# Side-chain replacements in a minibinder against a DUF3293 protein

The target was the DUF3293 domain-containing protein of Pseudazoarcus pumilus.

Target sequence: MVALHLARRTVSGPLLRLPGEVKAVVANGSAIPPQMIAAYEAAEYRIEADPPIVLRMGQMSEPLAGLMVDKNMKSAAFLTACNPHGQMLGAADNATRTAALGAELERFAPLVLPACGVDPAGRWPDEPGFLALGCPPAIIEALGRRHRQNALVLCGEDAVPRLVLLR

Starting binder sequence: MTREERRELRKELEEIVEEFAEASKRNPNIARLLAPIRDFLEESSDDSEDFPEMAEAIIEWAEELAEEDA

This is the structural model for those sequences.
């Protein structure tokens, strides 16, 4: 495959991605506030499957594992386009962003389910988003940065949700 | 990234579409990839801030599928 080897040689240096690593980036004004990270870790990620699936950070989900096996998928990712960098937007702006993300995910992922991030304490409103199965993590991360998100949730074959920081 | 480097990424995606045309007939994962690549090429500006990261992610995915198809 000559063209694919040439593509590897002509792109910018390789993007080194350490599997399963949570990366905290500290720079002038770019660090994610610790209270936002704590909120992401405490949230419930509710997936509109039949029956519904609730994901919790660090806890293996038997229903998600079963779904991935049934659909022959090796990964799942939760992503939202709402409230970029944690800045609250109005409902209409968030709806527009959500529709754009959904369309983008449908292009690349074999299976996309509606979902939302939920604060069990009710301190912030539900954030609509999606669970995308079978989409490569690099594409999910690129979409998250395109929508200026602080973080996303990634599950490998073990069905354990892990927080991935984008900044 | 320069405008020329961005044009080279676009050309690499176009070459992937051409090279995968035959494999897409026997591998549905490759077939499913071709339409999104074409749509991305038609809808995305080379100058957009996110074009290089998306293009490189797609190229990486295509390389993985090519390895599985071999």
């Amino acid at each position: 495959m000559v063209a694919l080897h040439l593509a590897r040689r002509t792109v910018s240096g390789p993007l080194l991605r350490l599997p399963g690593e949570v990366k905290a980036v500290v720079a002038n004004g770019s660090a994610i506030p610790p209270q936002m990270i704590a909120a992401y870790e405490a949230a419930e990620y509710r997936i509109e499957a039949d029956p519904p699936i609730v994901l919790r950070m660090g806890q293996m989900s038997e229903p998600l594992a079963g779904l991935m096996v049934d659909k022959n998928m090796k990964s799942a990712a939760f992503l939202t386009a709402c409230n970029p960098h944690g800045q609250m937007l109005g409902a209409a702006d968030n709806a527009t962003r959500t529709a754009a993300l959904g369309a983008e995910l449908e292009r690349f992922a074999p299976l996309v389910l509606p979902a939302c991030g939920v604060d069990p304490a009710g301190r912030w409103p539900d954030e609509p988003g999606f669970l995308a199965l079978g989409c490569p993590p690099a594409i999910i991360e690129a979409l998250g940065r395109r929508h200026r998100q602080n973080a996303l949730v990634l599950c490998g074959e073990d069905a354990v949700p892990r927080l991935v920081l984008l900044r | 990234m320069t405008r020329e480097e961005r044009r080279e990424l676009r050309k690499e995606l176009e070459e992937i579409v051409e090279e995968f045309a035959e494999a897409s007939k026997r591998n549905p994962n490759i077939a499913r990839l071709l339409a999104p690549i074409r749509d991305f090429l038609e809808e995305s500006s080379d100058d957009s801030e996110d074009f290089p990261e998306m293009a490189e992610a797609i190229i990486e995915w295509a390389e993985e599928l090519a390895e599985e198809d071999a």

All structures and effects on binding were predicted by computer, not measured.

## Helix 3 and the binder's periphery

Trial 1 introduced A57S/E63D into the starting binder, which served as the template. In binder helix 3, Ala57 lay against target Ala138 and Ile139, while Glu63 had no lasting contact. Predicted binding dropped sharply, and the variant could not be placed reliably on the target. A serine hydroxyl may have been poorly suited to this nonpolar spot, although the replacements were not tested separately.

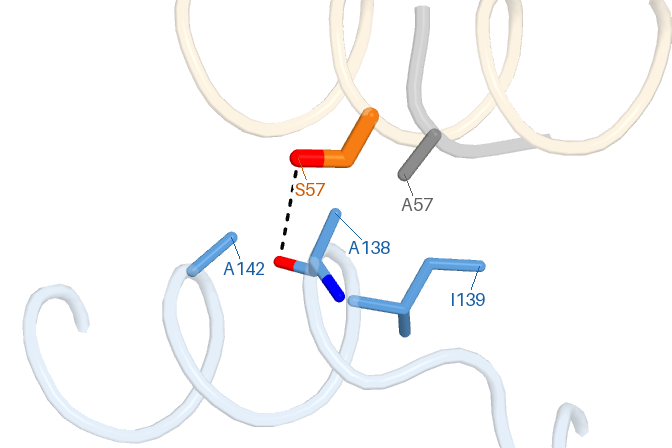
A57S beside target Ala138, Ile139 and Ala142, with the old side chain in gray, the new one in orange and target residues in blue. These views use one predicted model apiece and draw its polar contacts as dashes; only those that persist from model to model count as bonds in the text.

Trial 2 made F20Y in binder helix 1, where Phe20 did not consistently touch the target. The variant roughly matched the template in predicted binding. Tyr20 also found no regular partner, so its hydroxyl apparently had little to gain or disturb. The template was unchanged.

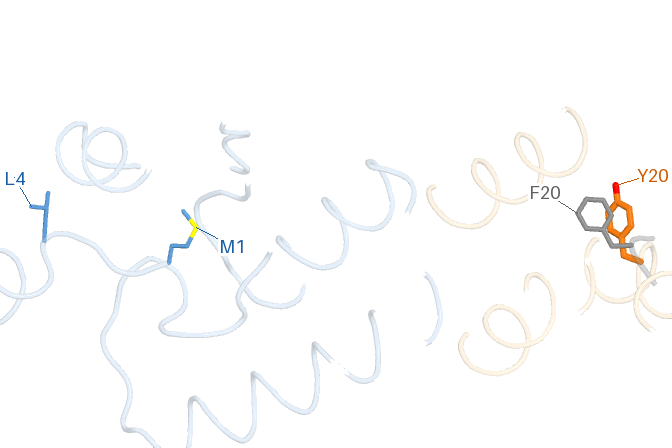
F20Y with target Met1 and Leu4.

Trial 3 combined E19K/D50E. Binder Glu19, in helix 1, had no persistent contact, whereas Asp50, in helix 3, rested against target Arg146 and formed a salt bridge with it. The variant's predicted binding fell far below the template's, and no dependable binding mode emerged. The longer glutamate may have misplaced the charge facing Arg146, but the charge reversal at position 19 could also have been responsible.

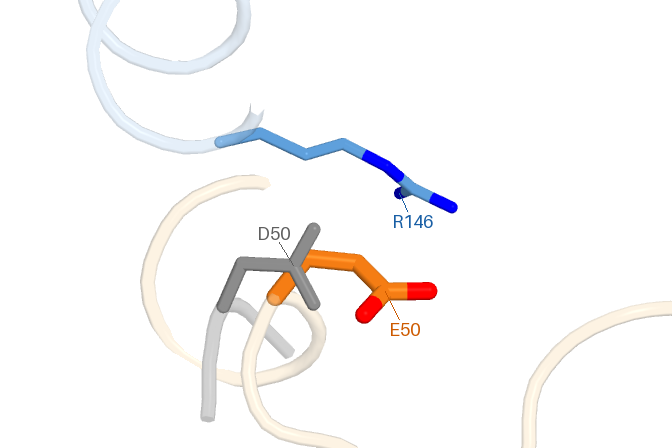
D50E near target Arg146, with the variant superimposed on the earlier design's pose.

Trial 4 applied E63W to a helix 3 glutamate that made no regular contact with the target. The prediction was essentially no change in binding. Trp63 reached target Ala7, but contact with so small a side chain probably added little. The starting binder remained the template.

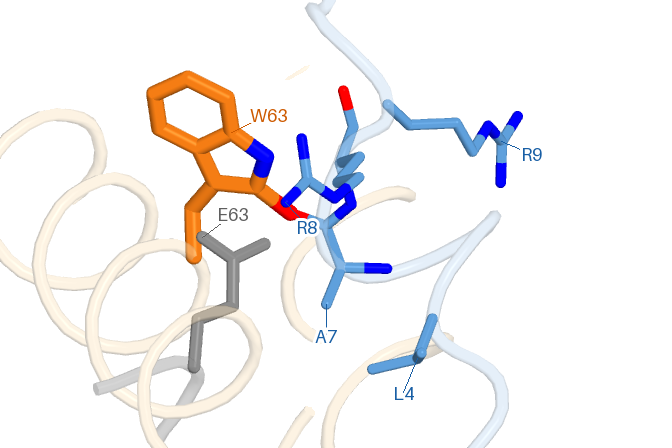
E63W with target Leu4, Ala7, Arg8 and Arg9.

## Helix 2 and target Arg107 and Phe108

Trial 5 made P36G in binder helix 2, where Pro36 sat against target Arg107 and Phe108. Predicted binding rose. Gly36 only grazed those residues, while binder Asp39 came into contact with Arg107. Removing the proline ring may have let the helix settle more comfortably against the target. This variant became the template.

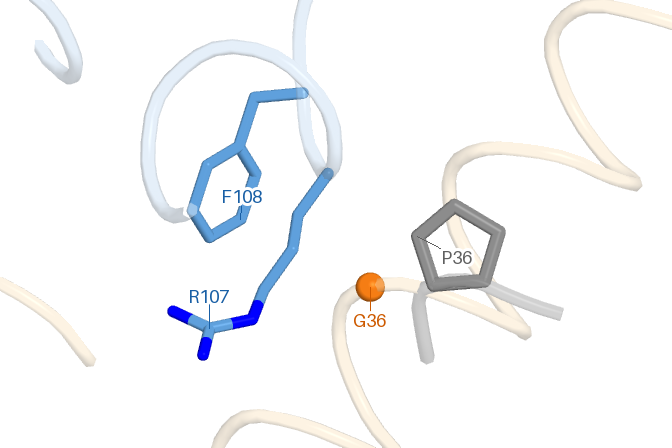
P36G opposite target Arg107 and Phe108.

Trial 6 tested R32V in the same helix. Binder Arg32 lay along target Phe108, Ala109 and Pro110, and in the starting complex it had donated a hydrogen bond to the Phe108 backbone. The variant greatly underperformed the template in predicted binding and could not be docked with confidence. Short, branched valine presumably could not span this stretch, and its side chain offered no hydrogen-bond donor.

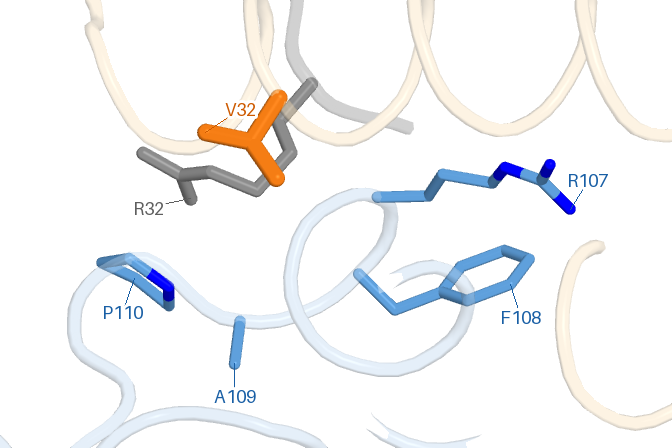
R32V with target Arg107, Phe108, Ala109 and Pro110.

## The surface around target Ile139 and outlying binder positions

Trial 7 paired E12W/A57F. Binder Glu12, in helix 1, lacked a stable contact, and Ala57 fitted against target Ala138 and Ile139. Modelled binding was far weaker than the template's, with no reliable arrangement of the complex. The phenyl ring was probably too large for the space that held a methyl group, although Trp12 could not be ruled out as a cause.

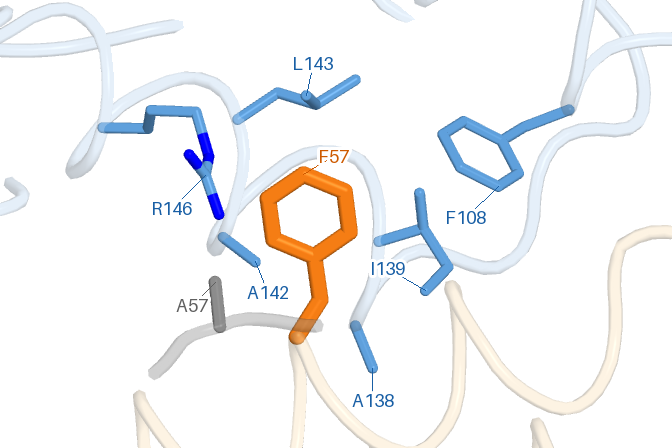
A57F among target Phe108, Ala138, Ile139, Ala142, Leu143 and Arg146.

Trial 8 introduced E53A/M54L in helix 3. Binder Glu53 touched target Ala142 and formed a salt bridge with Arg145, while Met54 contacted target Phe108, Ala142 and Leu143. The predicted result was a large loss of binding. The binder shifted, Ala53 only brushed Ala142, and Leu54 lay against Ile139 and Ala142. Both the missing salt bridge and the altered nonpolar packing may have contributed.

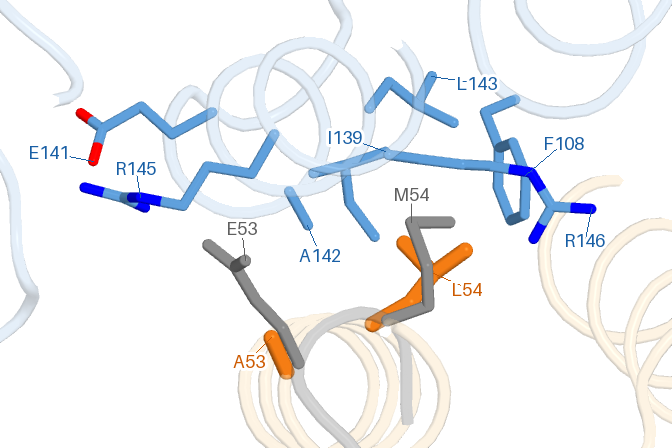
E53A/M54L with target Phe108, Ile139, Ala142, Leu143 and Arg145.

Trial 9 combined D39K/I58F. Binder Asp39, in helix 2, touched target Arg107, and Ile58, in helix 3, touched target Phe108. Predicted binding increased. Lys39 still lay against Arg107, Phe58 reached both Phe108 and Ile139, and binder Asp69 gained a hydrogen bond to the backbone of target Val2. The salt bridge between binder Glu43 and Arg107 disappeared. Broader nonpolar contact may have outweighed that loss, but neither replacement could be credited alone. Both were carried into the new template.

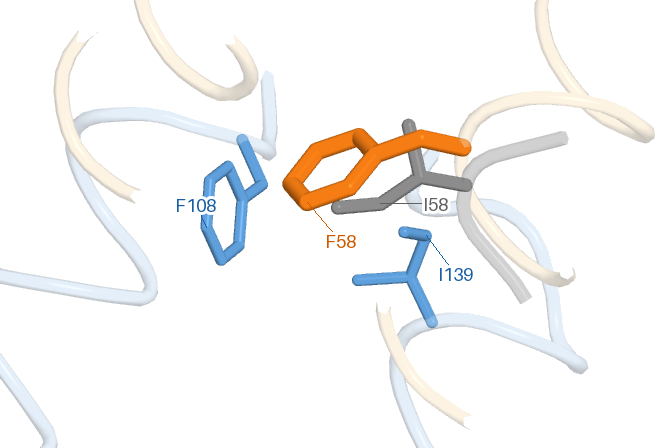
I58F with target Phe108 and Ile139.

Trial 10 made F58L, replacing the binder ring that contacted target Phe108 and Ile139. The variant outperformed the template in predicted binding. Leu58 kept both contacts, and the salt bridge from binder Glu43 to target Arg107 returned, although binder Lys39 now sat close to that like-charged arginine. Binder Ile16 lost contact with target Leu6, and binder Ala23 and Asp69 lost theirs with target Val2. Leucine probably covered the patch with less crowding than phenylalanine, and a better fit here appeared to matter more than those outlying contacts. The variant was adopted as the template.

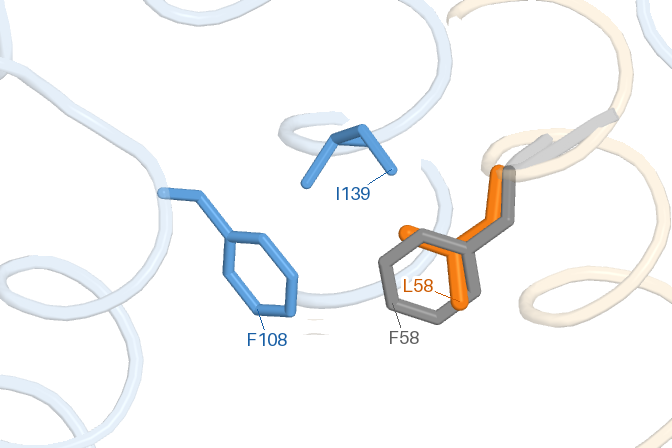
F58L with target Phe108 and Ile139.

Trial 11 tested L33Y/W61F. Binder Leu33, in helix 2, had no sustained contact, while Trp61, in helix 3, covered target Phe108, Pro136 and Ile139. The variant was predicted to bind less well than the template. Phe61 retained Pro136 and Ile139 but not Phe108, which Tyr33 now touched. The binder moved, separating its Arg32 from target Phe108 and Ala109 and its Phe20 from target Val2. The smaller ring may have covered the patch poorly, or Tyr33 may have displaced Arg32.

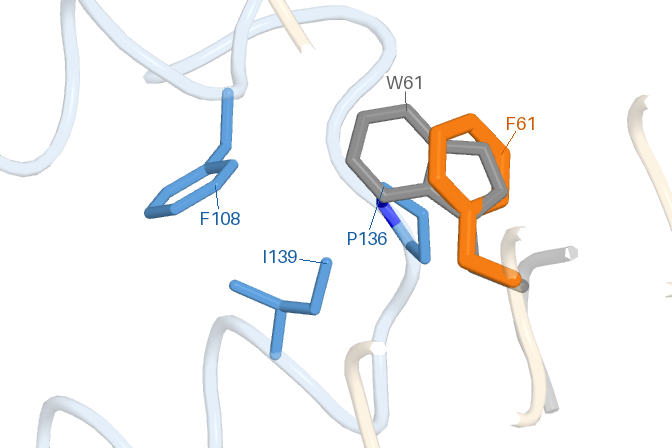
W61F with target Phe108, Pro136 and Ile139.

Trial 12 applied S24A to a helix 1 serine with no regular target partner. The computed effect on binding was negligible. The binder's position shifted, but Ala24 likewise formed no lasting contact, which suggested that the hydroxyl had contributed little. The template was retained.

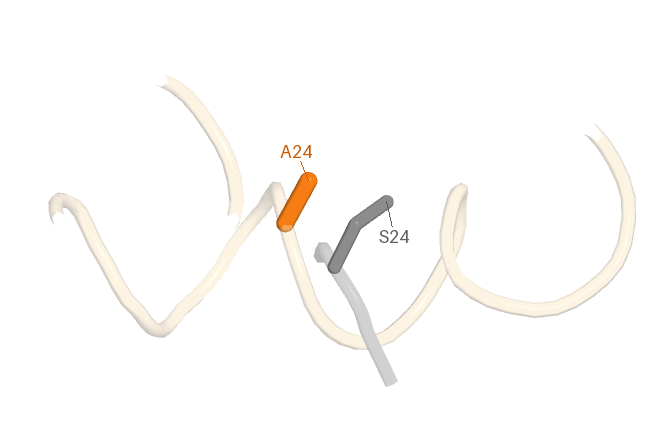
S24A, with no target residue near enough to be drawn.

Trial 13 examined M54L alone. In this template, binder Met54 contacted target Ile139, Ala142 and Leu143. Predicted binding declined. Leu54 kept the first two contacts but missed Leu143, the binder shifted, and its Phe20 left target Val2. Methionine's longer, flexible chain probably reached where branched leucine could not. The loss was milder than in trial 8, hinting that E53A had also been costly, although the templates differed.

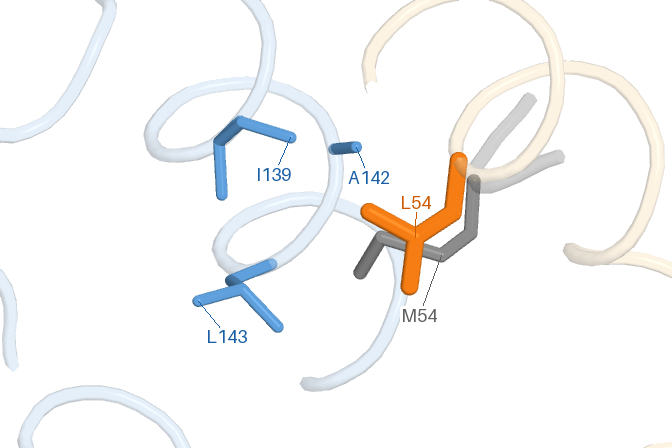
M54L with target Ile139, Ala142 and Leu143.

## The sites at target Arg146 and Phe108

Trial 14 made D50R, replacing the helix 3 aspartate that formed a salt bridge with target Arg146. The variant was predicted to bind far less well than the template. Arg50 lay against target Arg145 and Arg146, the binder moved, and its Phe20 lost contact with target Val2. An attractive charge pair had probably given way to repulsion from both arginines.

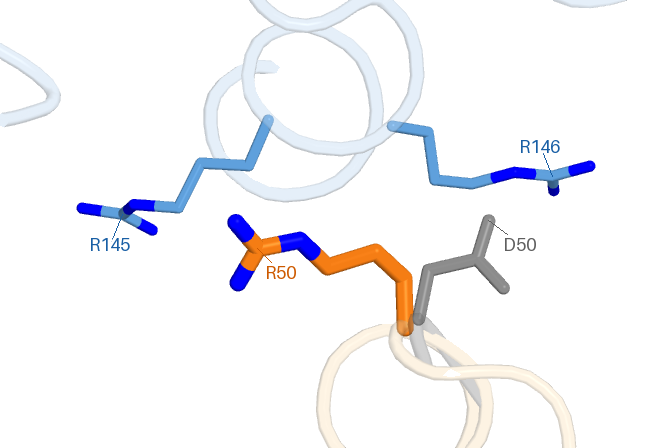
D50R beside target Arg145 and Arg146.

Trial 15 introduced G36F in helix 2, where binder Gly36 made only glancing contact with target Phe108. Modelled binding fell well short of the template's. Phe36 touched target Arg107, Phe108 and Leu143, but binder Glu43 lost its salt bridge with Arg107. Together with the predicted advantage of glycine over proline, this suggested that bulk here interfered with the fit, even when it added contacts.

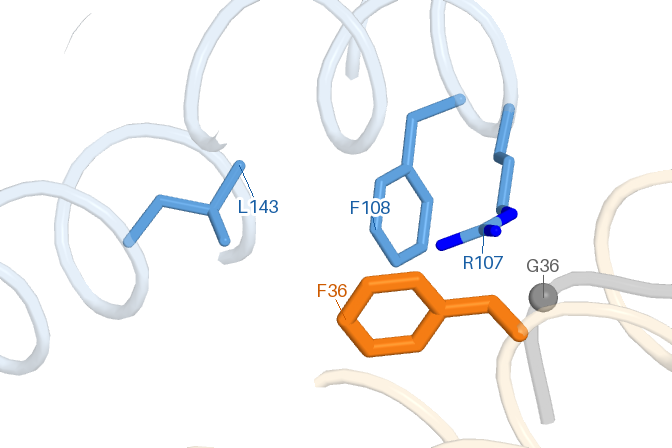
G36F with target Arg107, Phe108 and Leu143.

Trial 16 tested D50G, removing the binder side chain that touched and paired with target Arg146. The prediction was a loss of binding, though a smaller one than with D50R. Gly50 made no lasting contact, and a new salt bridge between binder Glu49 and target Arg148 did not compensate. Removing the attraction to Arg146 appeared less costly than reversing the charge, although glycine may also have loosened the helix.

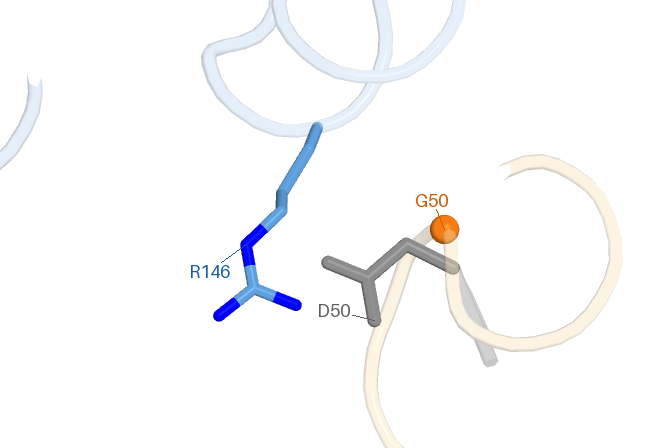
D50G near target Arg146.

## The best design

The best design overall came from trial 10 and carried P36G/D39K/I58L relative to the start. Its interface was modelled with confidence, and its predicted binding was far better than the starting binder's.

Final binder sequence: MTREERRELRKELEEIVEEFAEASKRNPNIARLLAGIRKFLEESSDDSEDFPEMAEALIEWAEELAEEDA

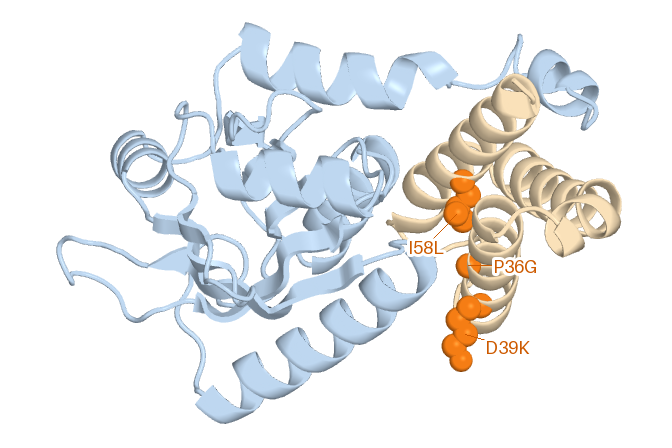
The whole final complex, with the target in pale blue, the binder in pale orange and side chains that differ from the start as orange spheres.

## What the target wants from a binder

The predictions favored closely fitted nonpolar side chains from binder helix 3 over target Phe108, Pro136, Ala138, Ile139, Ala142 and Leu143. Methionine was preferred to leucine at binder position 54, and leucine to phenylalanine at 58. Small Ala57 and broad Trp61 also appeared worth keeping, although they were only replaced in pairs with other residues.

Around this patch, the predictions favored acidic partners for the target's arginines. The evidence was clearest for binder Asp50 with Arg146, and less direct for binder Glu53 with Arg145 and Glu43 with Arg107. In binder helix 2, they favored a long arginine at 32, lying along target residues 107 to 110, and glycine at 36. Binder Lys39 was carried along without evidence that it helped by itself.

Binder positions 20, 24 and 63 tolerated the single replacements tried, with no predicted gain. The changes to avoid, on these predictions, were bulk at binder position 36, a short side chain at 32, loss or reversal of the negative charge at 50, and probably a polar or large residue at 57.